# Substitutions in a nanobody against a type VI secretion protein

The target is a type VI secretion protein from Enterobacterales: MRVSAKSEYSAEQYIKNYALSVCVAKGYNSKEVKDDASAAARGYLEFGDYPLAAHSAVRKVVDEFLAKTYSSQSGEPMTLAKCIDVYHSAELGKIVKQYKGKEDG

The starting nanobody, numbered sequentially along its chain, is: QVQLQESGGGLVQAGGSLRLSCAASGFTVRNSINGWYRQAPGKEREFVAAIYFLGRTKYADSVKGRFTISRDNAKNTVYLQMNSLKPEDTAVYYCAAFRFLDHDLEDYWGQGTQVTVSS

The predicted pose of the binder on its target:
């Protein structure tokens, strides 16, 4: 008998979690943060059902968001805000719609 | 620098077998997702097989049961065992790597190896 503290994510949730994790991994400079986020991204990709081509498309969207200039009066890079914006973005939503139900790896 | 080099292609009779190899340098195959893709003349590149971090495999329906992807971490090499080959398997076969180590999140491709299956 198993007690679970966490249910499985849907396929859509896995790829969106992947997008967030990749954004943190690429956007932060700390080795600790990059290693942790990269491990998360690997897990969400490993257990998800979207094809590898969809994950490649997600990485391109992440790069686009990380390249944006966000305003901060104190000079912060606003990386976390960019990554939250990626998660909720129309661009990510288009990938999710485009690849829904496709299982070509 | 990251490189992938395919080998093992050639001419084979229908019903025969080939084993393709993809030797990787500049990264460890254990730390990537590896795939095989193929492209026949005048057609789009199509997915063949992938092996994931924990060893889960996926195959295109057209090759399922005939092809097996595997990984030899000691040789830093990915294989595609192709059995019961058909003329429609004729294509250039490409090895791909999808990396998540060293914070390098890029797709890498080999140059391809020709597989020709005669009737």
């Amino acid at each position: 008998m198993r007690v679970s503290a966490k249910s499985e994510y849907s396929a859509e949730q896995y790829i969106k979690n992947y997008a967030l994790s990749v954004c943190v991994a690429k956007g932060y400079n700390s080795k600790e943060v990059k290693d942790d986020a990269s491990a998360a991204a690997r897990g969400y990709l490993e257990f998800g059902d979207y094809p590898l081509a969809a994950h490649s498309a997600v990485r391109k969207v992440v790069d686009e968001f990380l390249a944006k200039t966000y305003s901060s009066q104190s000079g912060e890079p606003m990386t976390l805000a960019k990554c939250i914006d990626v998660y909720h973005s129309a661009e990510l939503g288009k990938i999710v719609k485009q690849y829904k139900g496709k299982e070509d790896g | 620098q990251v490189q992938l080099q395919e080998s093992g292609g050639g001419l084979v009779q229908a019903g025969g077998s080939l084993r393709l190899s993809c030797a990787a340098s500049g990264f460890t195959v254990r730390n990537s997702i590896n795939g095989w893709y193929r492209q026949a003349p005048g057609k789009e590149r199509e997915f063949v097989a992938a092996i994931y971090f924990l060893g889960r495999t996926k195959y295109a329906d057209s090759v399922k049961g005939r092809f097996t992807i595997s990984r030899d971490n000691a040789k830093n090499t990915v294989y595609l065992q192709m059995n019961s080959l058909k003329p429609e398997d004729t294509a250039v076969y490409y090895c791909a790597a999808f990396r998540f180590l060293d914070h390098d999140l890029e797709d890498y491709w080999g140059q391809g190896t020709q597989v020709t299956v005669s009737s």

All structures and binding effects described here are computed, and none has been measured.

## CDR3 against the target helices

The first variant combines F100V and L105I in the binder's CDR3. F100 lies against target Y18, R42 and L45, while L105 touches target V22 and K26 and hydrogen-bonds to R59 through its backbone. Predicted affinity is much higher, and this becomes the template for further substitutions. V100 sits on target A41 and R42, with a backbone hydrogen bond to R42, and I105 rests on target V22 and R59. The smaller valine may let the loop settle closer, though either substitution could be responsible.

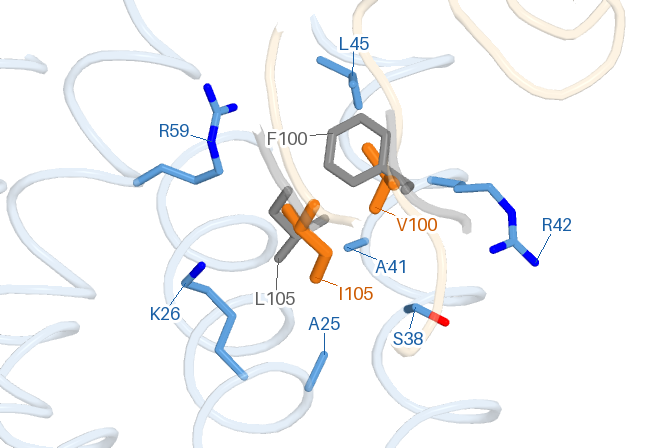
F100V and L105I, with old side chains in gray, new ones in orange, and target residues including K26, A41, R42 and R59 in blue. These views use one predicted model apiece and draw its polar contacts as dashes; a bond that most other predictions lack is treated as absent in the text.

F98W enlarges a ring that touches target L52, and D107P removes a hydrogen bond to target S56 and a salt bridge to R59. The calculation strongly disfavors the pair. No reliable binding arrangement emerges, so crowding, lost polar bonds and a proline-distorted loop are only possibilities.

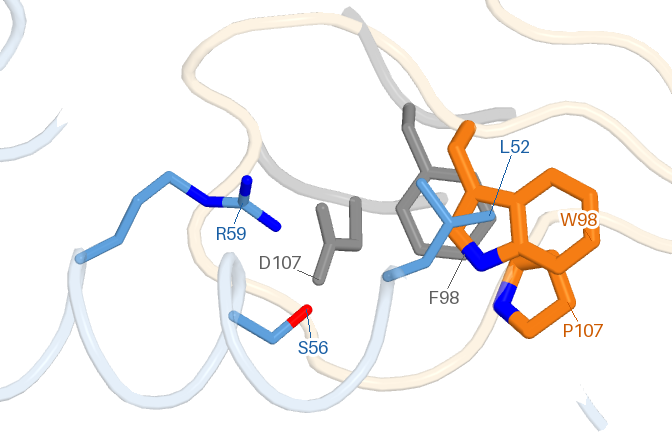
F98W and D107P with target L52, S56 and R59.

V100E puts an acid where valine meets target A41 and R42. The substitution is expected to hurt. Glutamate forms a salt bridge with R42 but gives up the A41 contact and the backbone hydrogen bond, suggesting that close fit matters more here than charge pairing.

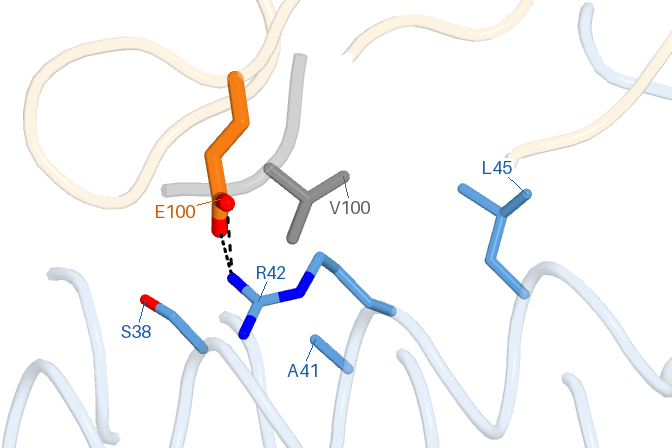
V100E beside target S38, A41, R42 and L45.

## CDR2 and the tip of CDR3

In CDR2, Y52V shrinks a residue lying on target E46 and L52. It comes with L54N, replacing a leucine that touches target E46 and F47 and bonds to E46 through its backbone. Predicted affinity is far lower. The binder cannot be placed with confidence, perhaps because too much nonpolar surface is gone.

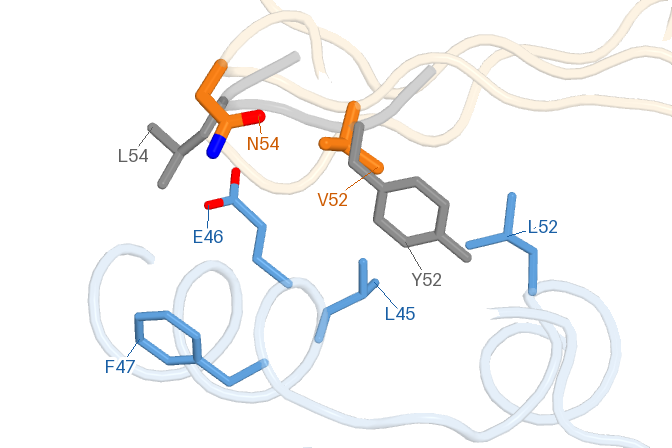
Y52V and L54N near target L45, E46, F47 and L52.

D102G removes a CDR3 aspartate that forms a salt bridge with target K31, touches K34 and lies against the similarly charged D35. This is predicted to be helpful and is carried forward. Glycine retains only the backbone hydrogen bond to target S38. Relief of the repulsion from D35 probably outweighs the lost salt bridge.

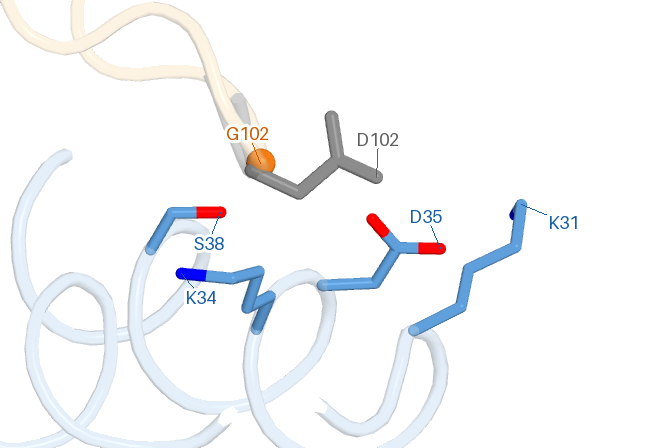
D102G with target K31, K34, D35 and S38.

## The surface around target L45

I33Q makes a CDR1 contact with target L45 and L52 polar, while D107W replaces the aspartate bonded to target S56 and R59. The variant is far inferior by the score. There is no dependable model of the complex, although both substitutions plausibly discard chemistry that suits the target.

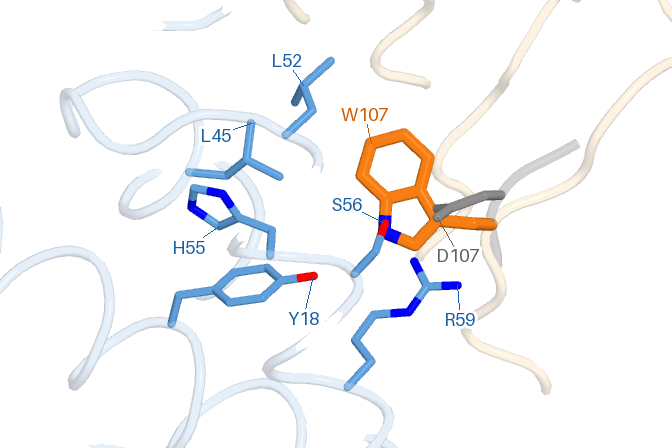
D107W with nearby target residues, including H55, S56 and R59.

V100W introduces an indole where the template's valine touches target S38, A41 and R42. It is predicted to be very harmful. Tryptophan reaches target Y18 and L45, but the backbone bond to R42 disappears, binder F53 leaves target L45, and binder I105 leaves target V22. Its bulk seems to unseat the surrounding interface.

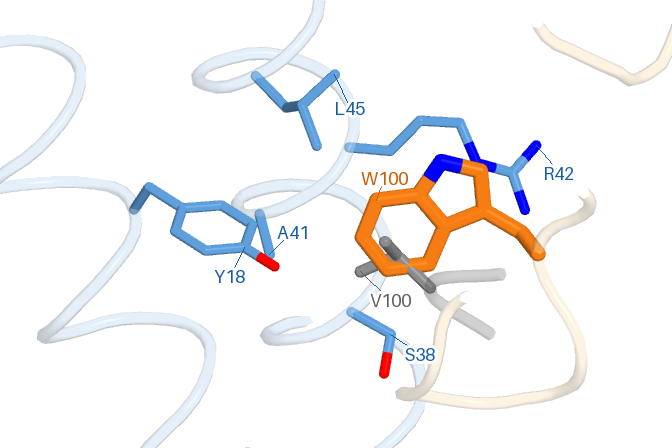
V100W among target Y18, S38, A41, R42 and L45.

I33V trims the side chain on target L45 and L52, and L101A shortens one that only grazes target S38 and R42. The calculation favors this variant, and both substitutions enter the template. V33 and A101 keep the same partners, while binder Y52 regains target L45 and binder I105 adds target K26 and R59. Less bulk may allow closer seating, but the two contributions cannot be separated.

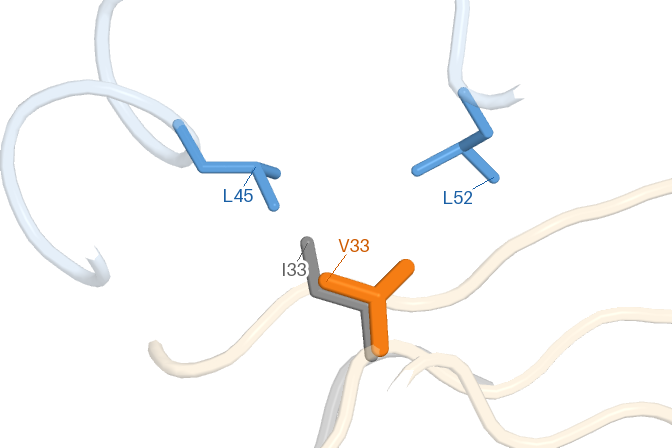
I33V beside target L45 and L52.

## The edges of the interface

G102A adds a methyl group to a residue whose only contact is its backbone bond to target S38. Predicted affinity is essentially unchanged, so the template keeps glycine. Alanine preserves that bond and touches target K34 and D35, which suggests that the earlier gain owes more to losing the charge than to glycine's flexibility.

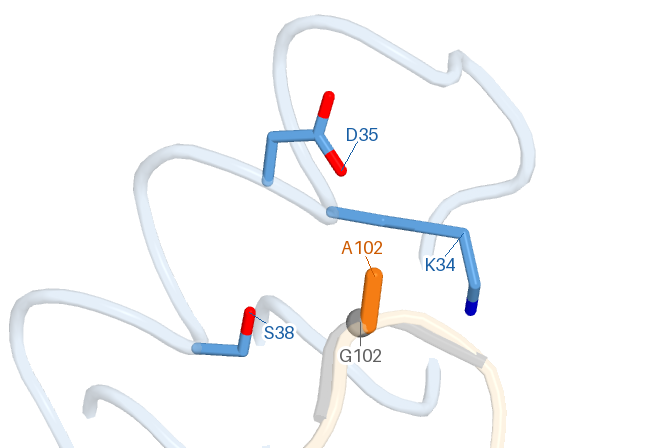
G102A with target K34, D35 and S38.

Y59W enlarges a CDR2 residue that just brushes the target's terminal G105. The substitution is predicted to be harmless, but offers no advantage and is not kept. Tryptophan only skims target D104 and G105, probably too lightly to matter.

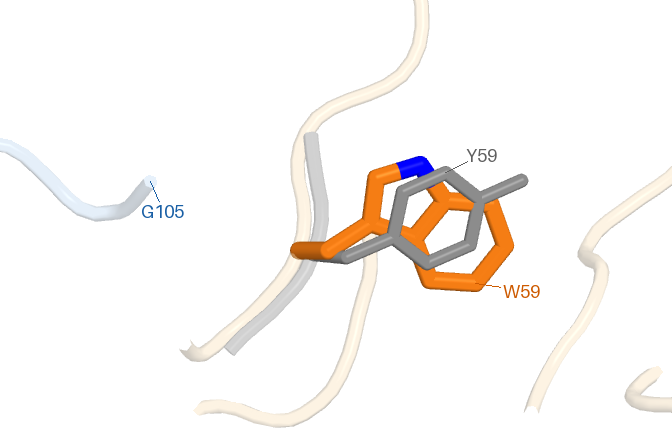
Y59W near target G105.

## Packing from target V22 to L52

V100T swaps a methyl for a hydroxyl on the side chain facing target A41 and R42. Predicted affinity is lower. Threonine keeps both contacts and the backbone bond, while binder E106 shifts its salt bridge from target R59 to K26. The local contacts do not explain the loss, but partly burying a hydroxyl may be costly.

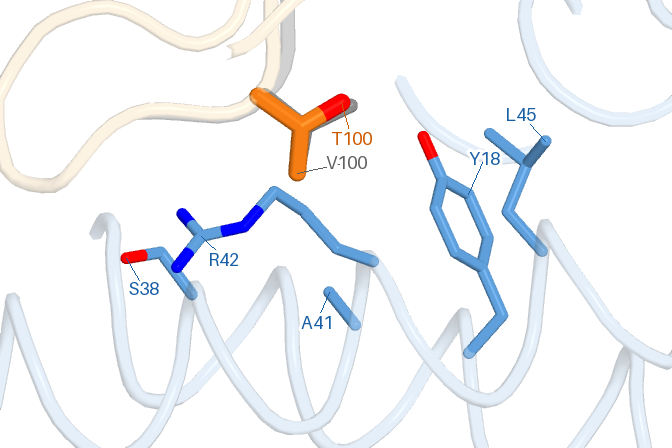
V100T among target Y18, S38, A41, R42 and L45.

Y52F takes the hydroxyl off a ring touching target L45, E46 and L52, and F98I replaces another ring on target L52. Together they are expected to hurt. F52 loses the L45 contact, while I98 still reaches L52. Looser coverage of this hydrophobic patch is a plausible cause, with neither substitution isolated.

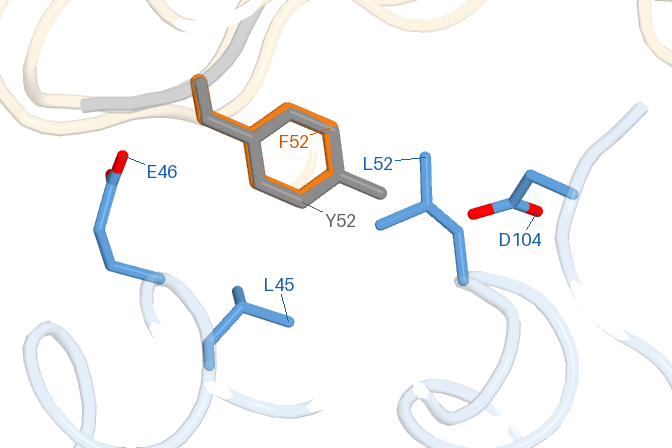
Y52F with target L45, E46, L52 and D104.

L54Y and I105W bring in aromatics where leucine meets target E46 and isoleucine meets target V22, K26 and R59. This variant is heavily disfavored by the calculation. Y54 adds target M1, and W105 spreads onto target A25, S38 and A41. However, binder F53 stops packing against target E46, and binder E106 loses its salt bridge to target R59. The added bulk may displace more useful interactions than it creates.

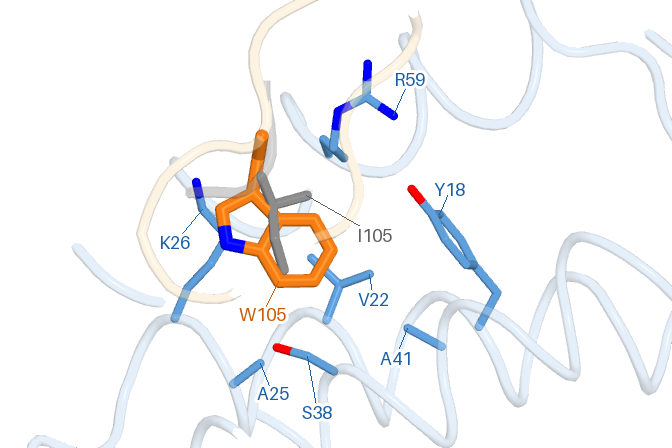
I105W among target residues including V22, A25, K26 and R59.

F53Y and F98Y each add a hydroxyl, the former to a ring lying across target R42, L45 and E46, the latter to a ring on target L52. The pair is inferior by the score. Y98 keeps its contact, but Y53 retains only its backbone bond to E46. That lost packing is a likely cause, although a cost from Y98 cannot be excluded.

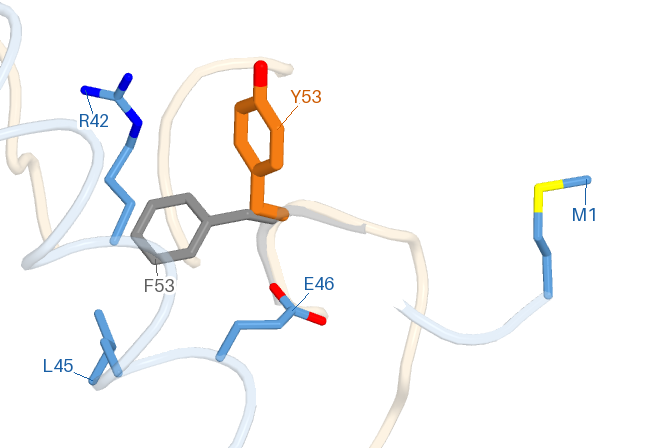
F53Y beside target M1, R42, L45 and E46.

F98N replaces the ring on target L52 with a small amide, while V100Y puts a ring where valine meets target A41 and R42. Predicted affinity falls sharply. N98 hardly reaches the target. Y100 keeps the backbone bond and hydrogen-bonds to target Y18 and R59, but binder I105 loses target V22 and R59, and binder E106 loses its salt bridge. As with tryptophan, bulk at position 100 may disturb the loop, here alongside weaker packing at 98.

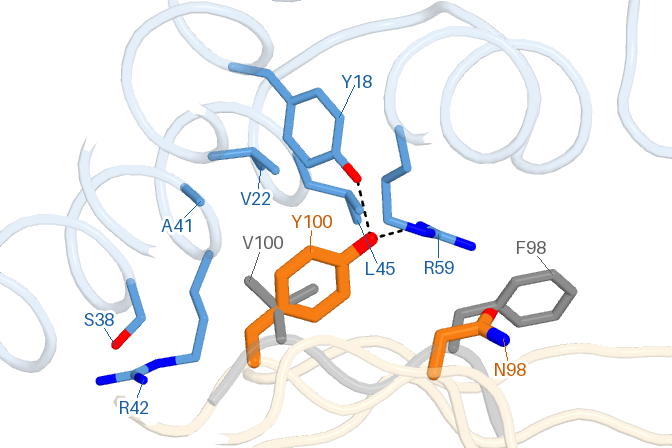
V100Y and F98N with target residues including Y18, R42, L45 and R59.

V100T, again facing target A41 and R42, is now paired with E106N, which removes an acid salt-bridged to target R59. The combination is predicted to be harmful. T100 keeps valine's contacts, and N106 finds no stable partner on the target. Since threonine alone is already disfavored, the value of the salt bridge remains uncertain.

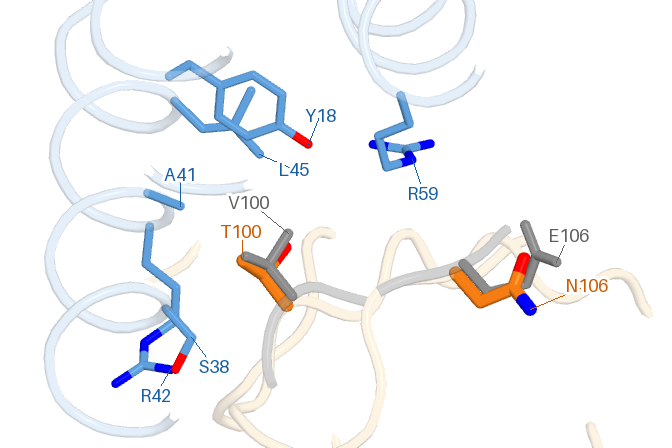
V100T and E106N near target residues including A41, R42 and R59.

V33F enlarges the CDR1 side chain on target L45 and L52. The calculation disfavors it. Phenylalanine touches both residues, but binder Y52 loses its contact with each, so the rings appear to compete for the same surface.

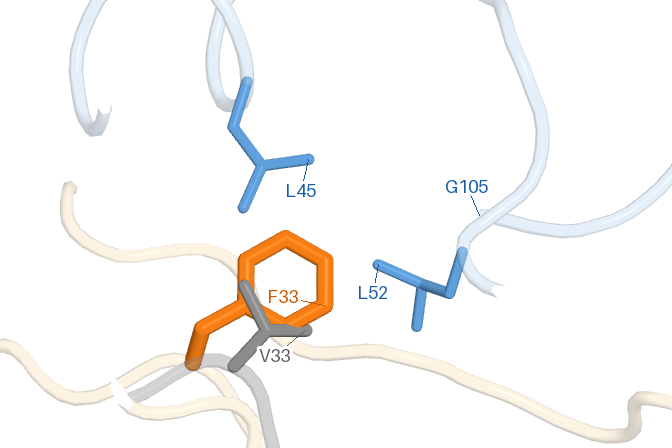
V33F with target L45, L52 and G105.

## What the target wants from a binder

The best design carries I33V, F100V, L101A, D102G and L105I. Its interface is modelled with confidence, and its predicted affinity is much higher than that of the starting nanobody.

Its sequence is: QVQLQESGGGLVQAGGSLRLSCAASGFTVRNSVNGWYRQAPGKEREFVAAIYFLGRTKYADSVKGRFTISRDNAKNTVYLQMNSLKPEDTAVYYCAAFRVAGHDIEDYWGQGTQVTVSS

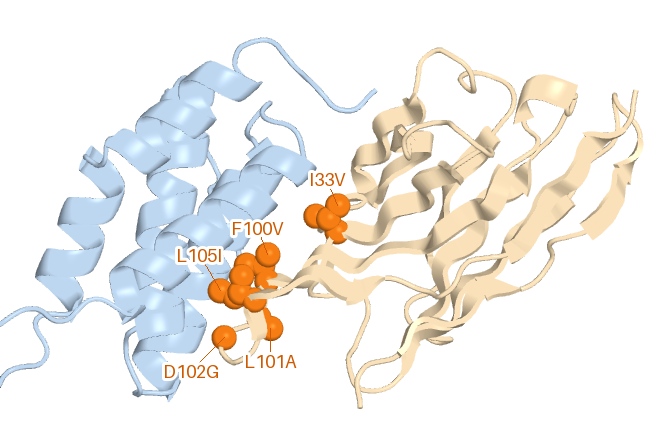
The final complex, with the target in pale blue, the binder in pale orange and the side chains that differ from the start as orange spheres.

The predictions favor compact side chains against this largely helical site. Binder position 100 is the clearest case: valine fits against target A41 and R42, and is preferred to glutamate, threonine and tryptophan. At binder position 102, glycine or alanine keeps the backbone bond to target S38 without placing an acid beside D35. Valine at 33, alanine at 101 and isoleucine at 105 are also favored, though each arrives as part of a pair.

Around these small residues, the favored design keeps binder Y52, F53 and F98 over the target's L45 and L52 patch, with the backbone of binder residues 53 and 54 bonded to target E46. Binder E106 and D107 supply acids for target R59. Substitutions at these positions occur only in pairs, so their individual importance is less certain.

The calculations argue against large aromatics at binder positions 33 and 100, and probably 105, and against polar replacements for hydrophobic contacts. An added contact or salt bridge is not expected to help when it comes at the cost of the neighboring residues' fit.